Changes to a 71-residue minibinder against an XdhC family protein, variant by variant

The target is an XdhC family protein from Eubacteriales; the sequence shown may be one domain of it.

Target sequence: MNIYEEGLSILRDKKSFVLASIVRSNGSTPRSKGTQMIIREDGSIFSTVGGGKMEASCIEKGVRSIKNKKTFIYEFNLDNKDANKSEMVCGGSGEILINYMDCNDDNNLLIMEK

Starting binder sequence: DEEEIEFALSFIEELMEENEDDEEAQEELDFIYRLFSYAQEGLESGEESEAVENLKFIAINKFKRFLRRRQ

Nothing below was measured: the structures are models, and every verdict on binding is a prediction that rests on how well a modelled interface scores.

The first variant carried three changes in the binder: Glu20 to Ser, Glu50 to Asp and Phe63 to Leu. It came out level with the parent sequence, which stayed as it was. Positions 20 and 63 had no steady contact with the target before or after. Glu50, on helix 3, had lain against the target's Tyr4 and Lys114 and formed a salt bridge with that lysine, and the shorter Asp50 lost both contacts. Since the score hardly moved, that salt bridge probably counted for little.

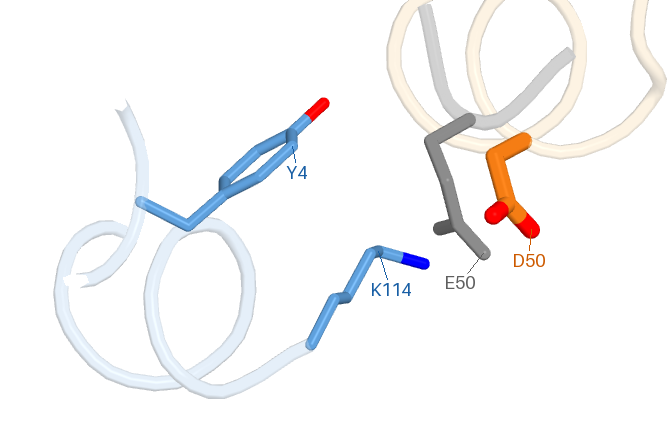
Close-up of Glu50 to Asp, with the old side chain in gray, the new one in orange, and the target's Tyr4 and Lys114 in blue. Only one of the repeated predictions is pictured each time, with dashes for its possible hydrogen bonds; some don't hold up in repeat predictions, and the text doesn't count them.

Next came Arg34 to Tyr together with Leu35 to Val, both on helix 2. This variant is predicted to bind far more weakly, so the parent sequence was kept. Arg34 had rested on the target's Ile73 and made salt bridges with its Glu75 and Glu95, while Leu35 had covered Leu97. The model of the variant was too uncertain for new contacts to be read. Losing a positive charge opposite two acids is a likely part of the problem, but the two changes can't be separated.

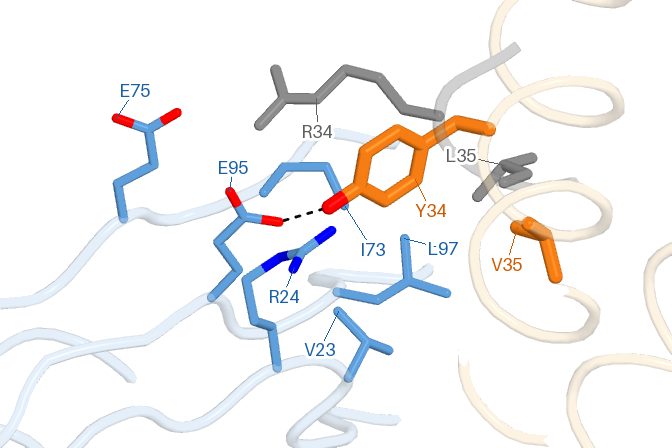
Close-up of Arg34 to Tyr and Leu35 to Val, with the target's Val23, Arg24, Ile73, Glu75, Glu95 and Leu97.

The following variant combined Arg34 to Met, Glu50 to Tyr and Arg65 to Glu. It was strongly disfavored by the calculation, and the parent sequence stood. Met34 kept only a slight contact with the target's Ile73 and lost both salt bridges. Tyr50 still met Tyr4 but no longer Lys114. Arg65, near the end of helix 3, had paired with the target's Asp105, and Glu65 made no steady contact. An acid facing an acid is poor chemistry, as is an uncharged side chain facing two acids, though the share of each change is unknown.

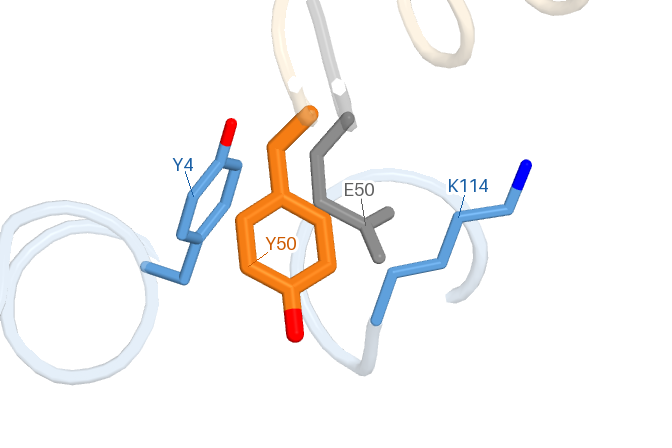
Close-up of Glu50 to Tyr, with the target's Tyr4 and Lys114.

Glu41 to Thr was tried alone, and it is inferior to the parent sequence by the score, so it was not carried forward. Glu41, on helix 2, had formed a salt bridge with the target's Arg24. Thr41 had only a slight contact with Lys33. The simplest inference is that a short, neutral side chain cannot replace the charge pairing.

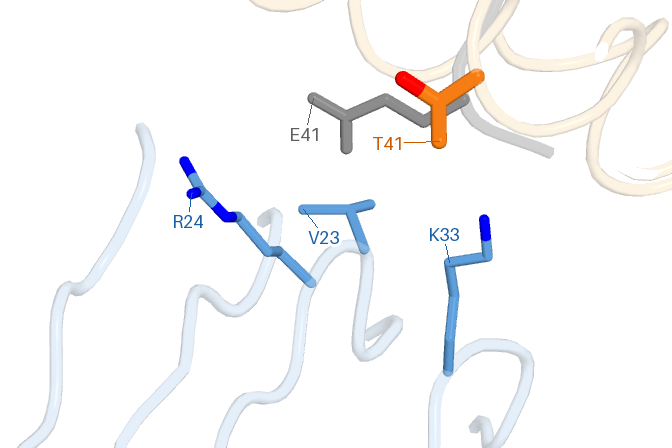
Close-up of Glu41 to Thr, with the target's Val23, Arg24 and Lys33.

At the same position, Glu41 to Gln keeps the length of the side chain but removes its charge. This too brought a predicted loss, and the parent sequence remained. Gln41 sat loosely near the target's Arg24 and Lys33, with no salt bridge. Similar size did not rescue it, which suggests that the negative charge itself matters here.

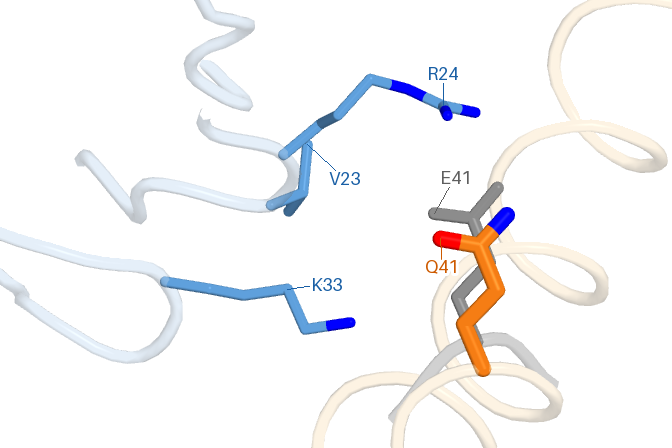
Close-up of Glu41 to Gln, with the target's Val23, Arg24 and Lys33.

Another variant paired Glu41 to Lys with Glu50 to Val. The modelled interaction became far weaker, and the parent sequence was kept. Lys41 put a positive charge close to the target's Arg24, where like charges repel. Val50 still touched Tyr4 but gave up the salt bridge with Lys114. The reversed charge at 41 is the likelier culprit, given the losses with Thr and Gln, but this variant doesn't isolate it.

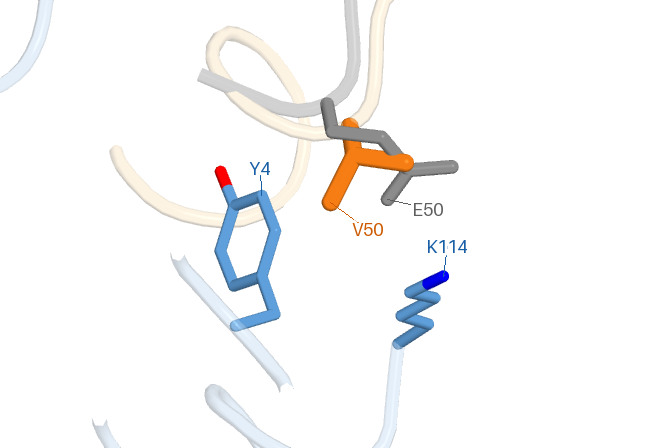
Close-up of Glu50 to Val, with the target's Tyr4 and Lys114.

Three changes then came together: Gly42 to Ser, Ser45 to Glu and Glu53 to Arg. This variant is predicted to bind more tightly and became the new parent sequence. Ser45 had touched nothing steadily, whereas Glu45, at the end of helix 2, formed a salt bridge with the target's Lys33. Position 42 stayed only loosely near that lysine, and position 53 had no steady contact either way. Asn54 lost a hydrogen bond to Lys114. The new salt bridge is a plausible source of the gain, though not a proven one.

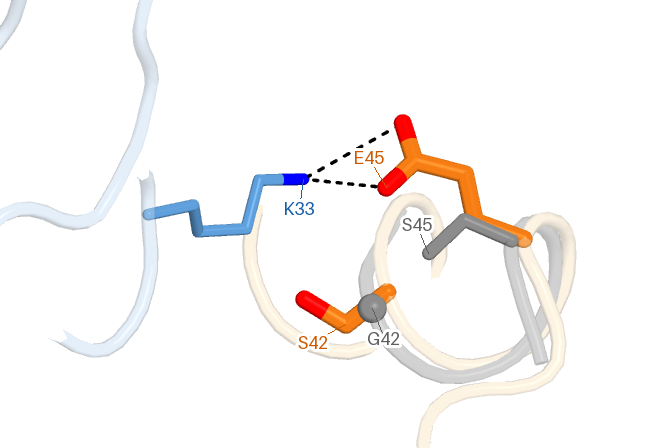
Close-up of Ser45 to Glu and Gly42 to Ser, with the target's Lys33.

Ile58 to Asn, on helix 3, was a single change. It was far inferior by the score, and the parent sequence did not change. Ile58 had pressed against the target's Ile111, and Asn58 had only slight contacts with Leu97 and Asn99. A polar side chain probably suits this greasy spot badly.

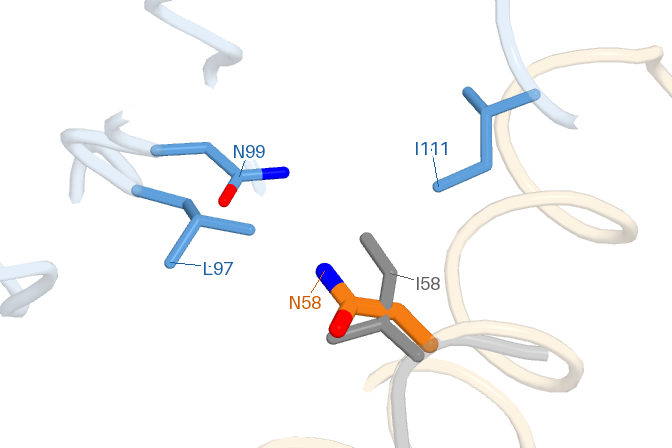
Close-up of Ile58 to Asn, with the target's Leu97, Asn99 and Ile111.

Asn54 to Val, one turn earlier on helix 3, scored about the same as the parent sequence, which was retained. Asn54 had hydrogen-bonded to the target's Tyr4 and lain against Ile111. Val54 lost the hydrogen bond but touched both residues. Contacts shifted nearby, with some gained and some lost, so the polar and greasy options may simply balance.

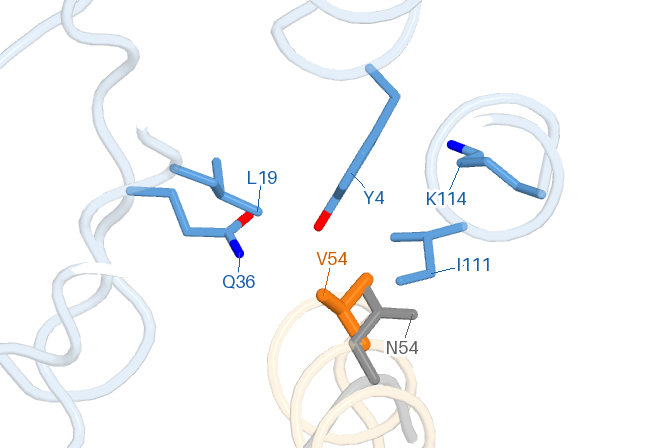
Close-up of Asn54 to Val, with the target's Tyr4, Leu19, Gln36, Ile111 and Lys114.

With Phe31 to Leu on helix 2, the calculation favored the variant, and it became the parent sequence. Phe31 had covered the target's Thr71, Phe72, Ile73 and Leu97. Leu31 kept the first three and lost Leu97, while the binder's Lys62 newly met Thr71. Perhaps the smaller greasy side chain fits this surface better, but the contacts alone don't settle it.

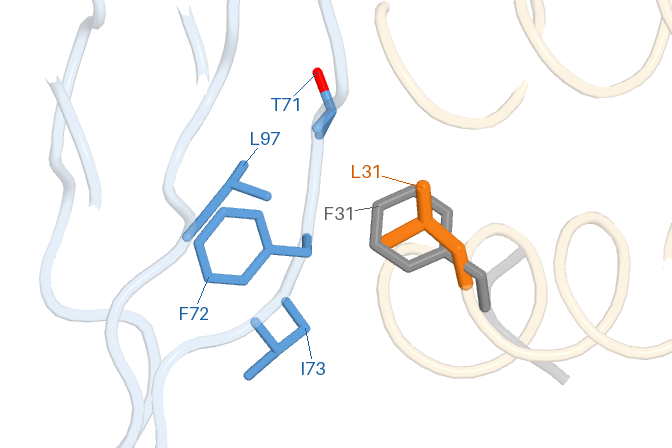
Close-up of Phe31 to Leu, with the target's Thr71, Phe72, Ile73 and Leu97.

Glu45 to Gln tested the residue that had arrived with Ser42 and Arg53. The prediction was essentially unchanged, and Glu45 stayed in the parent sequence. Gln45 exchanged the salt bridge with the target's Lys33 for a hydrogen bond, and the binder's nearby Glu47 formed a salt bridge with the same lysine. That substitute may explain why so little was lost.

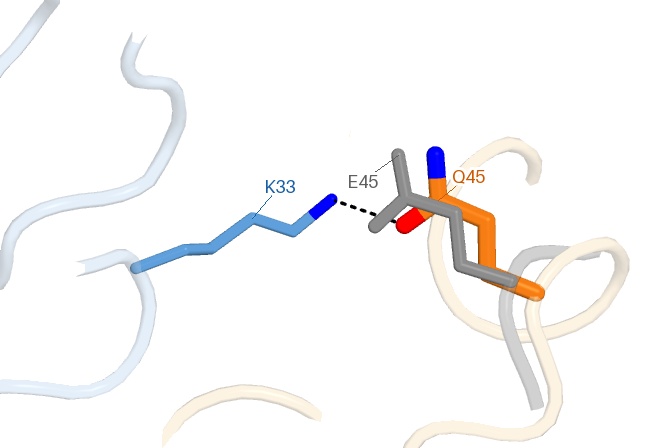
Close-up of Glu45 to Gln, with the target's Lys33.

Ser42 to Ala made no real difference to the score, so the parent sequence kept its serine. Ser42 had only a slight contact with the target's Lys33, and Ala42 had none that was steady. A side chain that does so little can be expected to be replaceable.

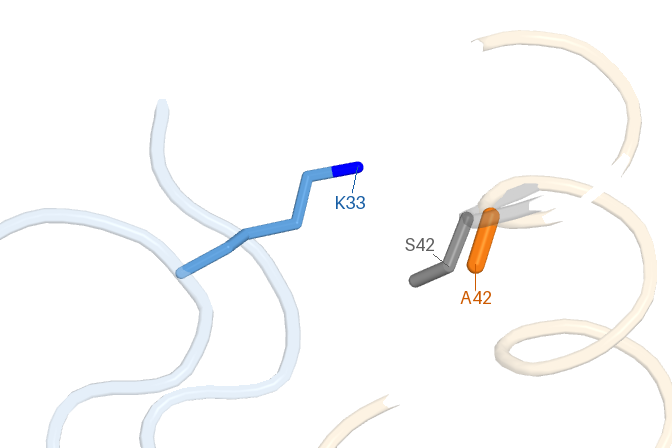
Close-up of Ser42 to Ala, with the target's Lys33.

Phe57 to Lys put a charged residue in place of an aromatic one on helix 3. A predicted gain followed, and Lys57 entered the parent sequence. Phe57 had lain against the target's Asn107, Leu110 and Ile111. Lys57 kept Ile111 and hydrogen-bonded to the backbone of Leu110 and Glu113. Asn54 also gained a hydrogen bond to Gln36. A long side chain with a polar end can serve both kinds of contact, which may be why it did well.

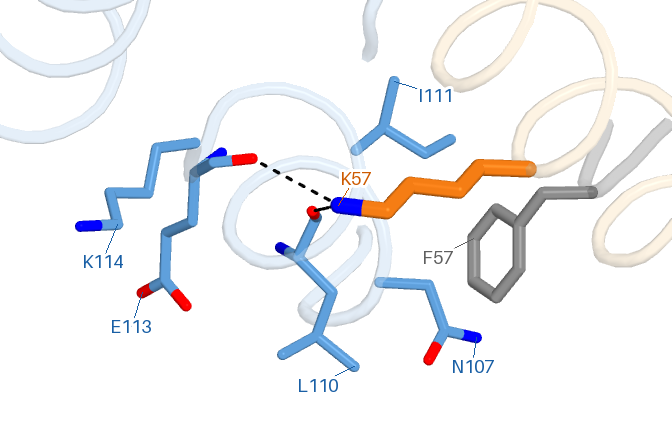
Close-up of Phe57 to Lys, with the target's Asn107, Leu110, Ile111, Glu113 and Lys114.

Tyr38 to Trp and Asn61 to Tyr were made together. The variant is predicted to bind more weakly, and the parent sequence was kept. Trp38 still touched the target's Val23, Arg24, Ile73 and Glu95 but lost the hydrogen bond to Glu95. Tyr61 swapped a hydrogen bond to Asn107 for one to Asp105. Elsewhere, Lys62 lost its contacts with Thr71. Two bulkier side chains may have disturbed their surroundings, but neither can be blamed alone.

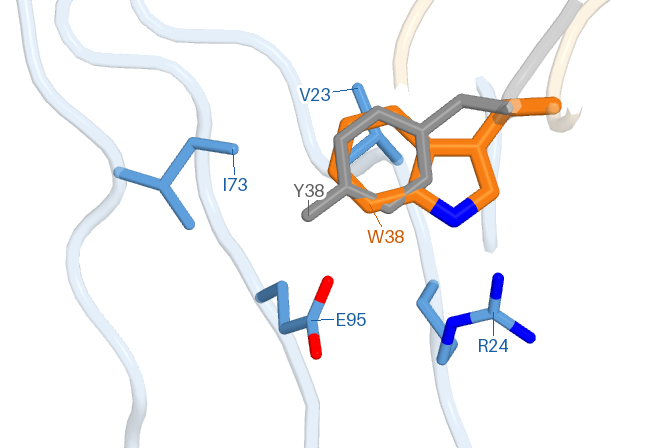
Close-up of Tyr38 to Trp, with the target's Val23, Arg24, Ile73 and Glu95.

Tyr38 to Phe was then combined with Glu50 to Asp. This variant is superior by the score and became the parent sequence. Phe38 gave up the hydrogen bond to the target's Glu95 and now lay against Val23, Lys33 and Gly34. Asp50 kept its contact with Tyr4 and added a hydrogen bond from its own backbone. Evidently the tyrosine's hydroxyl was not essential, but the gain belongs to the pair.

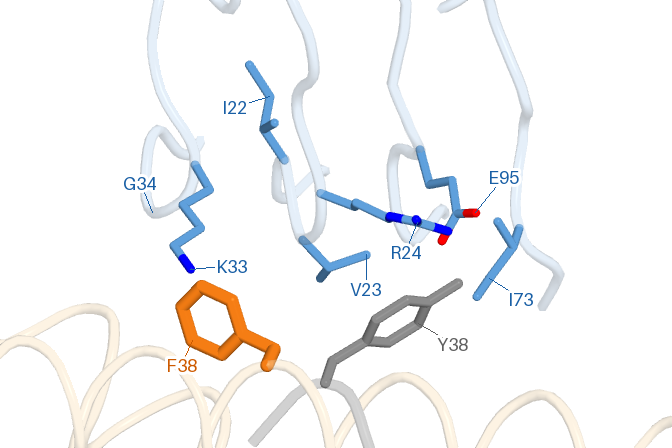
Close-up of Tyr38 to Phe, with the target's Ile22, Val23, Arg24, Lys33, Gly34, Ile73 and Glu95.

Lys62 to Gln, on helix 3, was a single change with a large predicted loss, and the parent sequence was unaltered. Lys62 had hydrogen-bonded to the target's Asn99, while Gln62 had only slight contacts with Thr71 and Asn99. The shorter, neutral side chain seems unable to hold that bond, although contacts around Phe38 and Leu31 shifted as well.

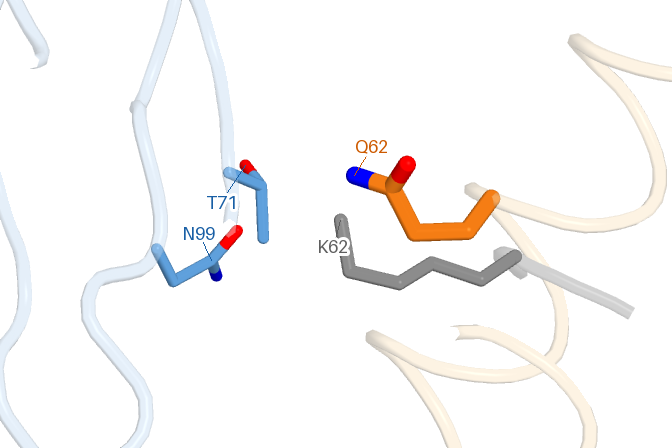
Close-up of Lys62 to Gln, with the target's Thr71 and Asn99.

Arg34 to Tyr returned, this time with Asp50 to Leu. The modelled interaction was much weaker, and Arg34 and Asp50 stayed. Tyr34 touched the target's Val23, Ile73 and Glu95 and hydrogen-bonded to Glu95, but both salt bridges were gone. Leu50 kept the same contacts with Tyr4 that Asp50 had. The missing positive charge at 34 is therefore the likelier cause, though not an isolated one.

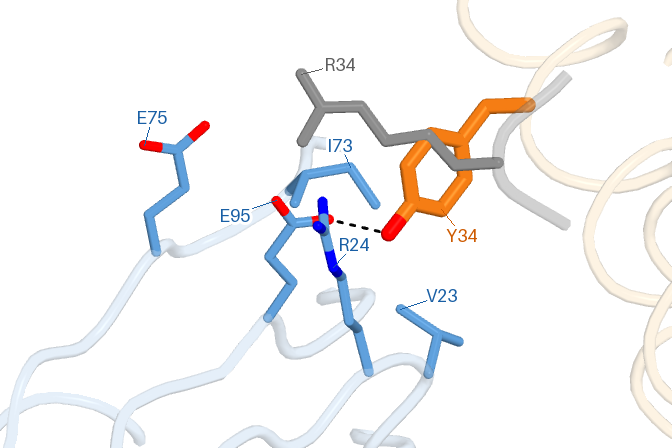
Close-up of Arg34 to Tyr, with the target's Val23, Arg24, Ile73, Glu75 and Glu95.

Glu14 to Arg, on helix 1, left the prediction about where it was, and the parent sequence was not replaced. Neither side chain made steady contact with the target, so even a reversed charge had little to act on.

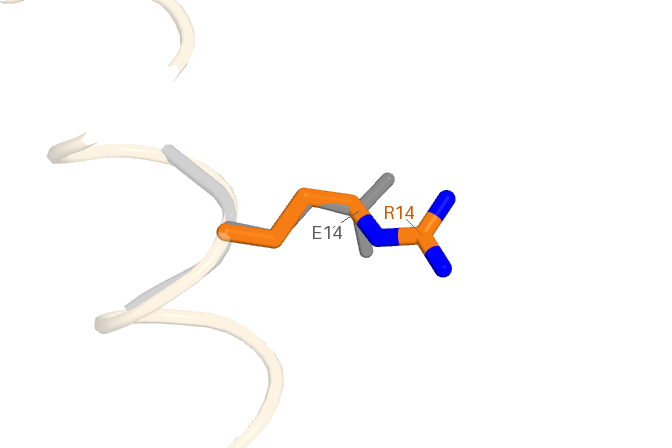
Close-up of Glu14 to Arg, where no target residue is close enough to be drawn.

The last variant held Ala51 to Ser, Lys56 to Phe and Arg65 to Lys. It ranked level with the parent sequence, which therefore stood. Ser51 kept the contacts with the target's Tyr4, Gly34 and Gln36 and added a hydrogen bond to the backbone of Gly34. Position 56 touched nothing steadily. Lys65 preserved the salt bridge with Asp105, as expected when one positive charge replaces another.

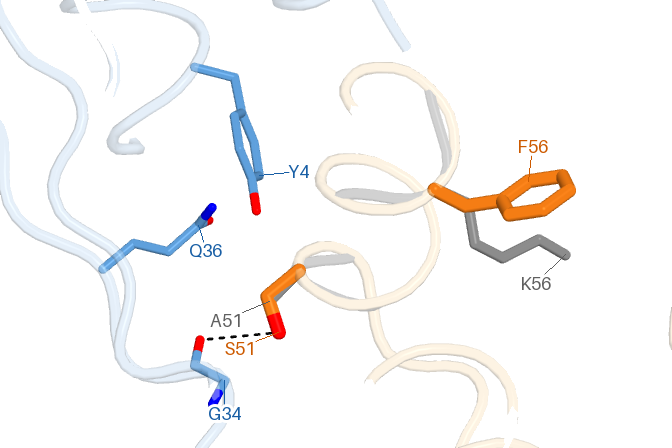
Close-up of Ala51 to Ser and Lys56 to Phe, with the target's Tyr4, Gly34 and Gln36.

The best design overall is thus the parent sequence set by Tyr38 to Phe with Glu50 to Asp, which also carries Leu31, Ser42, Glu45, Arg53 and Lys57. It is predicted to bind far more tightly than the starting binder.

Final binder sequence: DEEEIEFALSFIEELMEENEDDEEAQEELDLIYRLFSFAQESLEEGEESDAVRNLKKIAINKFKRFLRRRQ

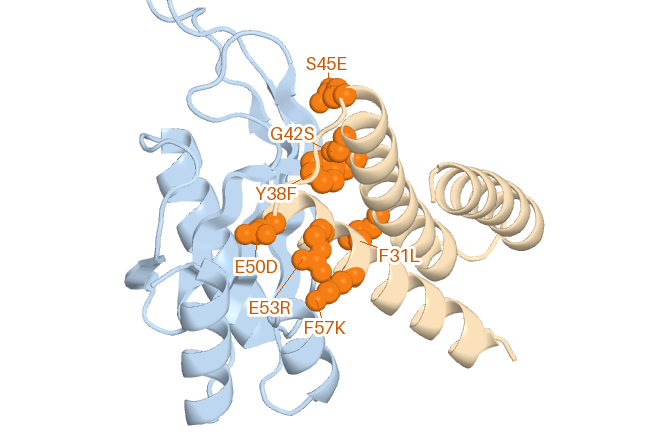
The whole final complex, with the target in pale blue, the binder in pale orange, and the side chains that differ from the start as orange spheres.

Taken together, the predictions favor a binder that matches this target's charges around a greasy center. On helix 2, position 41 needs an acid near the target's Arg24 and Lys33: Thr and Gln each lost alone. An acid at 45 also suits Lys33, though Gln did as well there. Position 34 appears to need Arg opposite Glu75 and Glu95, since every variant without it fell far behind, always with other changes present. Leu is favored over Phe at 31, against Thr71, Phe72 and Ile73. Phe looks suitable at 38, with the doubt that its gain was shared.

On helix 3, position 58 wants a greasy side chain against Ile111, and Asn should be avoided. Lys is favored at 57, where it reaches the target's backbone, and at 62, near Asn99. Position 65 accepts either Arg or Lys opposite Asp105, while Glu appeared only in a variant that did badly. Position 54 tolerates Asn or Val, and 50 tolerates Glu or Asp; larger or greasier choices at 50 were never tested alone. Changes at 14, 42 and 56, which have little or no contact with the target, are expected to matter little.